The starting design was a 94-residue minibinder against the antirestriction protein ArdR from the Pseudomonas syringae group. All structures and effects described here were computed, and none was confirmed by experiment.

Target sequence: MQQLIEALRSTAAKWRAGNLEYREGVVLIWQGAVYGWKDSLRDPSDENPGVYAVNETDHIFIAEGGDECNGAKCWVAAVLDNK

Starting binder: SRLEVVEESLKKLREIIEKYKDRAKEAIHELFRDLFNFARELKEKFGDLVDYGLSYYKFIENGKIIEVIILRIYAGPYLVVLRVYDGELVLRAN

The binder's first strand lay alongside a target strand and the loop following it, with binder L54, Y56 and K58 making backbone hydrogen bonds to target D39, W37 and Y35, respectively. Its second helix set F32 against the target's E21, Y22 and W37, and its second strand reached the target's acidic D43 and D46. Each mutant was built on the template, meaning the best design up to that point.

## Mutant 1: D51->E, Y52->D

In the binder's first strand, D51 formed a salt bridge with target R42, and the backbone of Y52 hydrogen-bonded to the same arginine. Once D51->E and Y52->D were made, the binder was predicted to grip about as tightly as the template, which was retained. E51 kept the bridge, suggesting that either acid could reach. D52 lost the backbone bond and sat near the like-charged target D39, at no evident net cost.

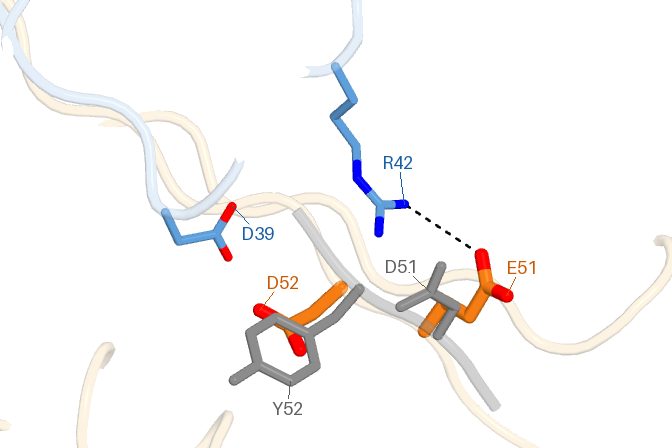
D51->E and Y52->D beside target D39 and R42, with old side chains gray, new ones orange and target residues blue. These views use one predicted model apiece and draw its polar contacts as dashes; the description keeps to bonds found in a majority of the models.

## Mutant 2: R33->T, D51->S, Y57->R

Binder R33, in the second helix, formed a salt bridge with target E21, as D51 did with target R42. Y57, in the first strand, rested against target L28, Y35 and E47 and hydrogen-bonded to E47. This mutant's predicted grip was far looser, and it was dropped. No reliable pose emerged; losing two bridges and an aromatic ring together may have been too much.

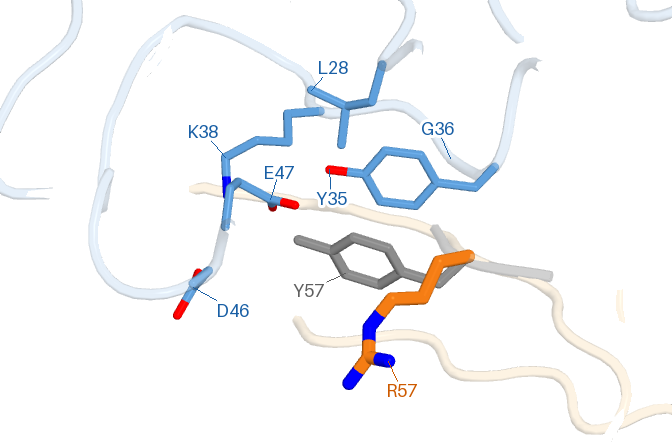
Y57->R near target L28, Y35 and E47, with the mutant overlaid on the earlier design's pose.

## Mutant 3: Y57->R, R72->S, Y74->F

Besides the ring lying on target L28, Y35 and E47, these mutations replaced two second-strand residues: R72, salt-bridged to target D43 and D46, and Y74, hydrogen-bonded to target D43. The modelled complex was looser than with the template, which stayed. R57 paired with target E47 but lay near the positive target K38, while S72 and F74 made no lasting contact. New contacts from the second helix apparently could not offset the losses.

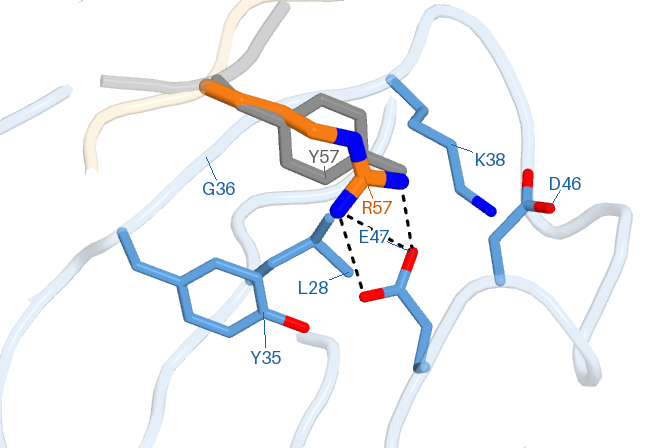
Y57->R among target L28, Y35, K38 and E47.

## Mutant 4: Y56->F, Y57->W

Binder Y56 touched target Y22 and paired with the backbone of target W37, while Y57 covered target L28, Y35 and E47. With both mutations, the binder was expected to grip more loosely, so neither was kept. F56 preserved the backbone bond but left target Y22. W57 still hydrogen-bonded to target E47 and traded target L28 for D46. The missing hydroxyl at 56 may have mattered, but the two effects were not separated.

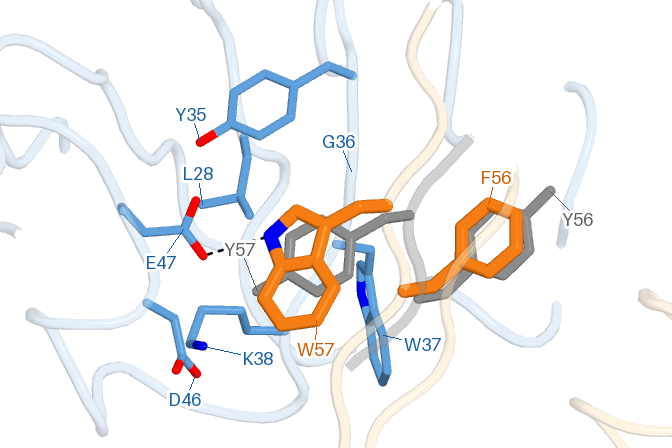
Y56->F and Y57->W beside target Y35, W37, D46 and E47.

## Mutant 5: R2->K, F32->H

Binder R2, in the first helix, had no regular partner on the target, whereas F32 nestled among target E21, Y22 and W37. The mutant's computed grip was much looser, and the template stood. It could not be placed with confidence. The likelier cause was F32->H, which would put a polar ring against a largely aromatic patch.

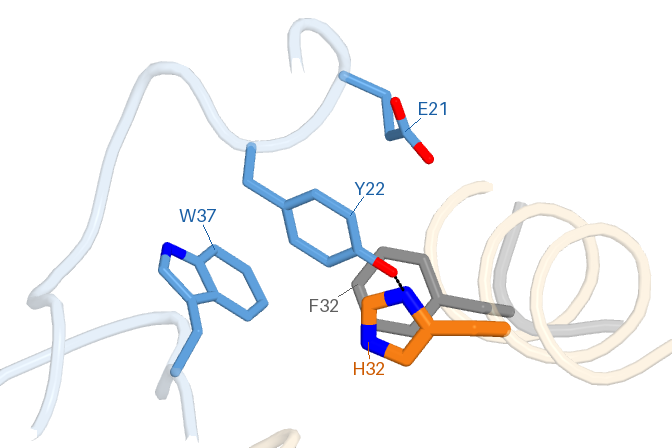
F32->H beside target E21, Y22 and W37.

## Mutant 6: R33->H, D51->E, R72->Y

All three binder residues formed salt bridges: R33 with target E21, D51 with target R42, and R72 with target D43 and D46. The complex was predicted to be about as tight as before, and the template was unchanged. H33 hydrogen-bonded to target E21 and lay against it, E51 lost its partner, and Y72 only grazed target R42 and D43. New hydrogen bonds from binder L54 and S55 to target R42 may have compensated, so these bridges appeared replaceable.

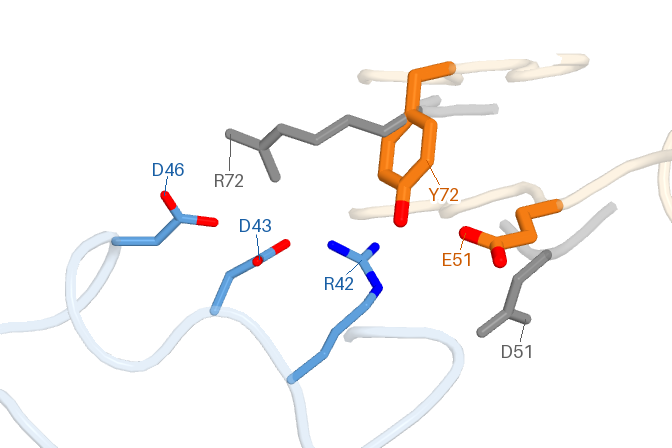
R72->Y and D51->E near target R42, D43 and D46.

## Mutant 7: Y52->F, Y74->H

Binder Y52 hydrogen-bonded through its backbone to target R42, and Y74 hydrogen-bonded to target D43. Once both tyrosines were replaced, the binder was predicted to hold the target more loosely, and the mutant was set aside. Its pose was uncertain, leaving no contacts to explain the result.

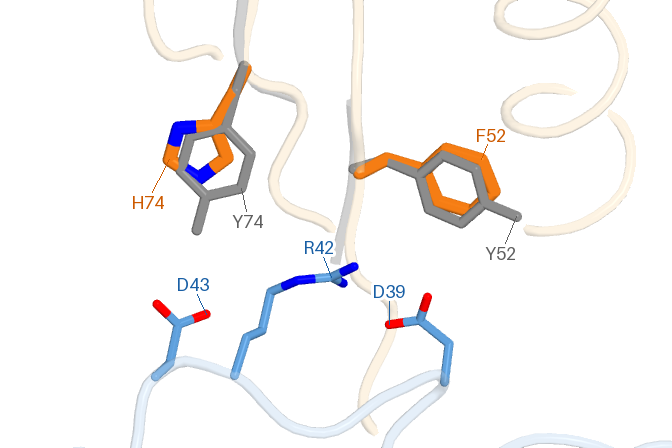
Y52->F and Y74->H near target D39, R42 and D43, superimposed on the earlier design's pose.

## Mutant 8: F36->L, L54->V

Binder F36, in the second helix, only brushed target E21. L54 lay against target W37 and D39 and made backbone bonds to D39. The mutant's modelled grip was about the same as before, so the template remained. L36 made no lasting contact, and V54 kept the backbone bonds but no longer reached target W37. Binder H29 and R40 picked up target Y22 and E24, respectively, perhaps balancing the lost packing.

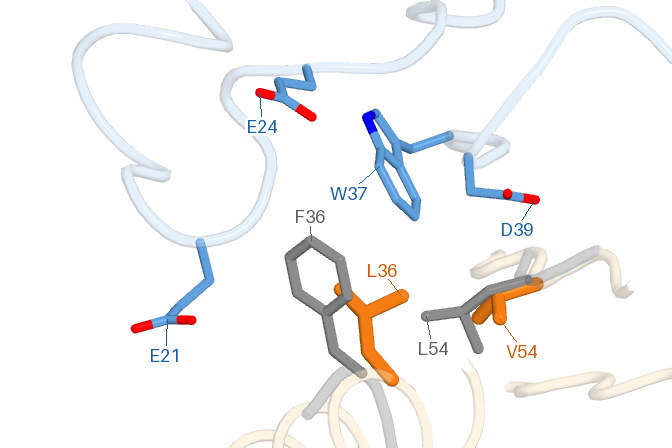
L54->V and F36->L beside target E21, E24, W37 and D39.

## Mutant 9: F36->G, L54->E, Y57->P

These mutations removed the binder side chains that skimmed target E21, leaned on target W37 and D39, and covered target L28, Y35 and E47. The complex was computed to be far looser, and the mutant was discarded. There was no dependable pose, but each change carried a plausible cost. Glycine destabilizes helices, glutamate would face the acidic target D39, and proline could distort the pairing strand.

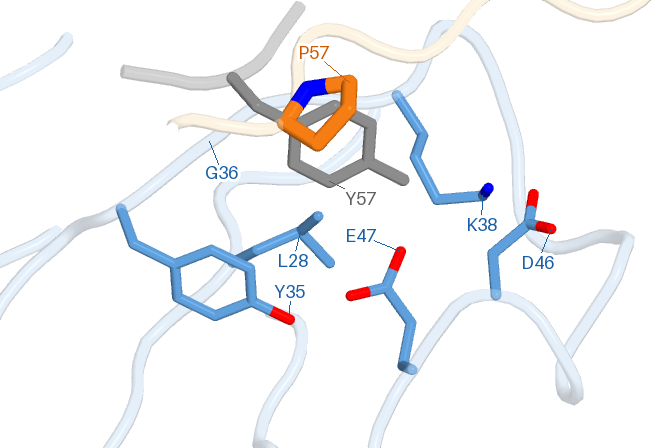
Y57->P near target L28, Y35 and E47, placed on the earlier design's pose.

## Mutant 10: L54->Y, K58->D

Binder L54 sat against target W37 and D39, and K58 made a backbone bond with target Y35. With L54->Y and K58->D, the binder was expected to grip far more loosely, and neither went forward. No convincing pose was found. Tyrosine may have been too bulky at 54, and aspartate is generally a poor strand former.

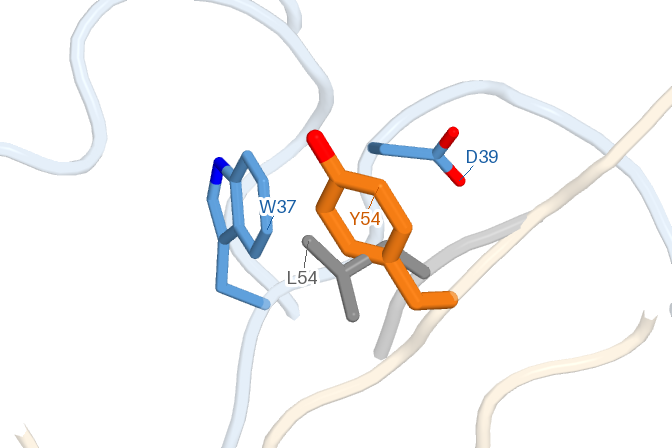
L54->Y beside target W37 and D39.

## Mutant 11: R40->K, I65->E

Neither R40, in the binder's second helix, nor I65, in its second strand, touched the target consistently. The mutant's predicted grip was tighter than before, and it became the template. K40 formed a salt bridge with target E24, and binder F36 settled against target E24 and D39, while E65 stayed out of contact. Better seating of the helix was a plausible reason, although neither mutation was tested alone.

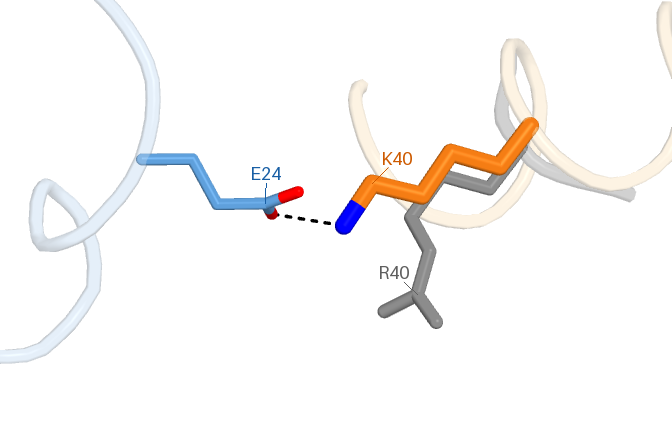
R40->K beside target E24.

## Mutant 12: F32->M, E44->K

In the new template, binder F32 rested on target Y22 and W37, while E44, farther along the helix, had no stable partner. The complex bearing both mutations was predicted to be tighter, and both were carried forward. M32 touched the same two aromatics, and K44 remained free of the target. Flexible methionine may have fitted the rings better, or the charge reversal may have suited this acidic surface; the contacts did not settle it.

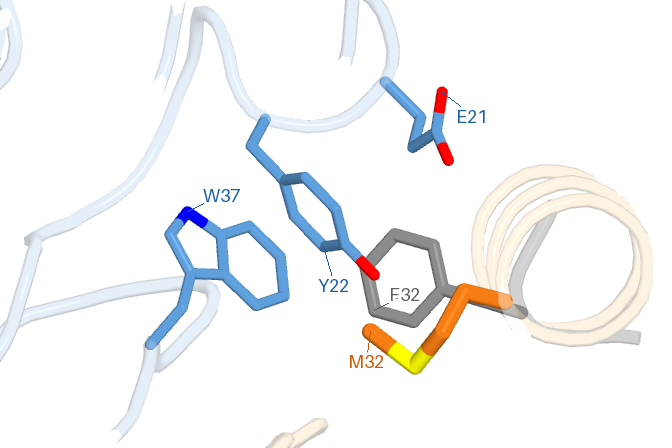
F32->M beside target E21, Y22 and W37.

## Mutant 13: H29->D, Y57->L

Binder H29, in the second helix, touched target N19 and Y22 and hydrogen-bonded to Y22. Y57 still engaged target L28, Y35 and E47. Once both were mutated, the binder was predicted to grip far more loosely, and the template was kept. D29 lost contact, and L57 reached only target Y35. Each site thus gave up packing and a hydrogen bond, which probably accounted for the decline.

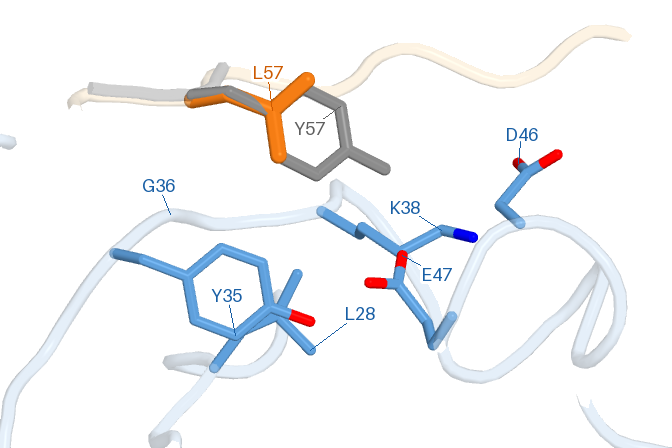
Y57->L near target L28, Y35 and E47.

## Mutant 14: L54->Y, K58->R

Binder L54 still lay on target W37 and D39, and K58 paired with the backbone of target Y35. This mutant's computed grip was much looser, and it was not adopted. Its placement was unreliable. Since L54->Y had now fared badly even beside a conservative change at 58, crowding by tyrosine seemed the likeliest cause, though a need for lysine at 58 was not excluded.

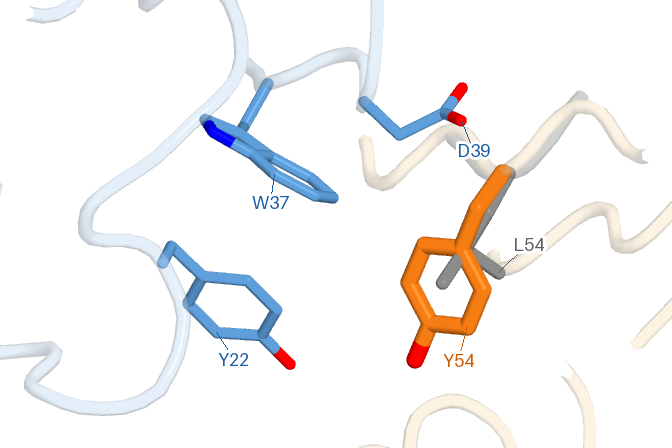
L54->Y near target Y22, W37 and D39.

## Mutant 15: G53->S, Y57->W, V90->E

Binder G53, in the first strand, made only glancing contact with target D39. Y57 lay on target L28, Y35 and E47, and V90, in the fourth strand, had no steady partner. The modelled complex was tighter, and this mutant became the template. S53 leaned on target R42 and hydrogen-bonded to target D43. W57 covered target Y35, D46 and E47, keeping the bond to E47. Binder S55 also gained a hydrogen bond to target K38, and Y56 met target G36. Serine may have steadied the strand while adding a polar contact, but no mutation could be credited alone.

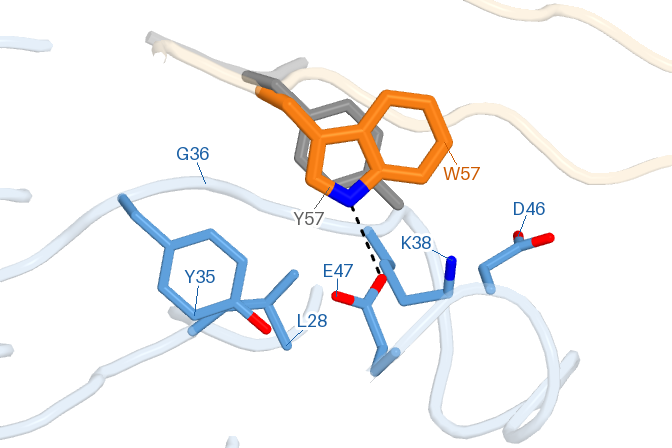
Y57->W among target L28, Y35, D46 and E47.

## Mutant 16: D51->Q, K58->F

At opposite ends of the binder's pairing segment, D51 formed its salt bridge with target R42 and K58 its backbone bond with target Y35. With both replaced, the binder was expected to grip far more loosely, so the template stayed. Q51 lost contact, while F58 kept the backbone bond and added packing against target Y35. The bonds from binder S53 and S55 to target D43 and K38 also vanished, suggesting a disturbance along the strand that outweighed the added packing.

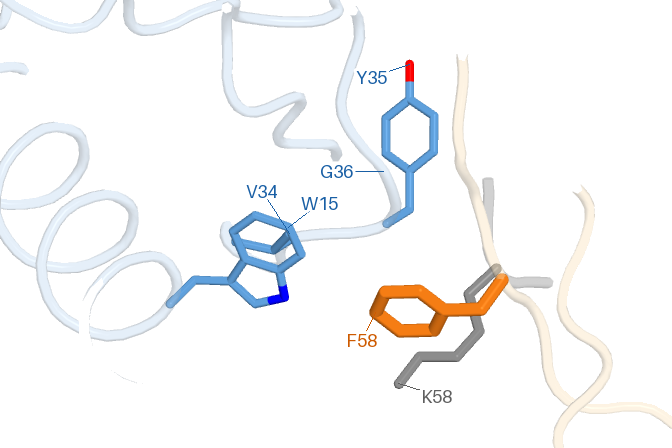
K58->F beside target W15, V34, Y35 and G36.

## Mutant 17: L54->A, Y56->I

Binder L54 touched target W37 and D39, while Y56 lay over target G36 and paired with the backbone of target W37. The mutant's predicted grip was far looser, and it was dropped. Both positions kept their backbone bonds, and I56 touched target Y22 and W37. However, binder H29 lost target Y22, and M32 lost target W37. The reshaped strand surface may have unseated the neighboring helix.

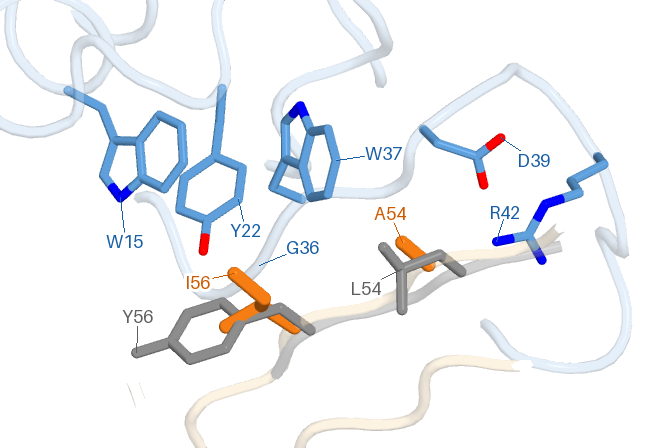
L54->A and Y56->I near target Y22, G36, W37 and D39.

## The final design and what the target favored

The best design was mutant 15, which carried F32->M, R40->K, E44->K, G53->S, Y57->W, I65->E and V90->E. It was predicted to bind far better than the starting design, with a confidently modelled interface.

Final binder: SRLEVVEESLKKLREIIEKYKDRAKEAIHELMRDLFNFAKELKKKFGDLVDYSLSYWKFIENGKEIEVIILRIYAGPYLVVLRVYDGELELRAN

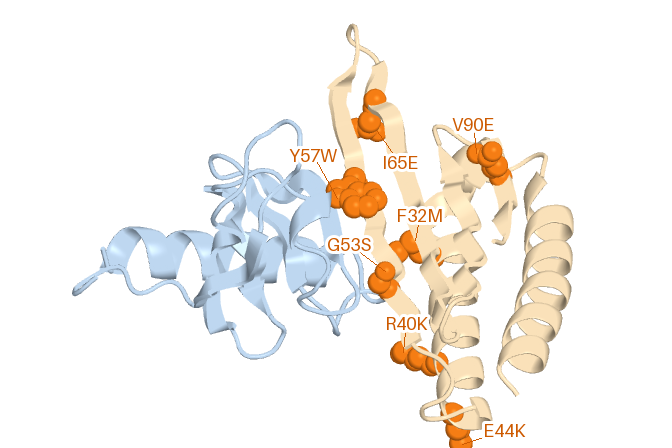
The final complex, with the target pale blue, the binder pale orange and side chains that differ from the start as orange spheres.

The predictions favored a binder strand whose positions 54, 56 and 58 paired with the backbone of target D39, W37 and Y35. They preferred a medium aliphatic side chain at 54, either leucine or valine, and an aromatic hydrogen-bond donor at 57, either tyrosine or tryptophan, to meet target Y35 and E47. The best design also kept Y56 and K58, and presented D51 and S53 to target R42 and D43.

On the binder's second helix, the predictions favored a hydrophobic residue at 32 against target Y22 and W37, supported by H29, F36 and a lysine at 40 reaching target E24. The salt bridges from binder R33 and R72 appeared more negotiable.

The changes to avoid, all inferred from combined mutations, were tyrosine, glutamate or alanine at binder position 54, non-aromatic residues at 57, histidine at 32, and replacement of Y56 or K58. Mutants that removed the acid at 51 or replaced H29 or Y74 were also predicted to bind more loosely.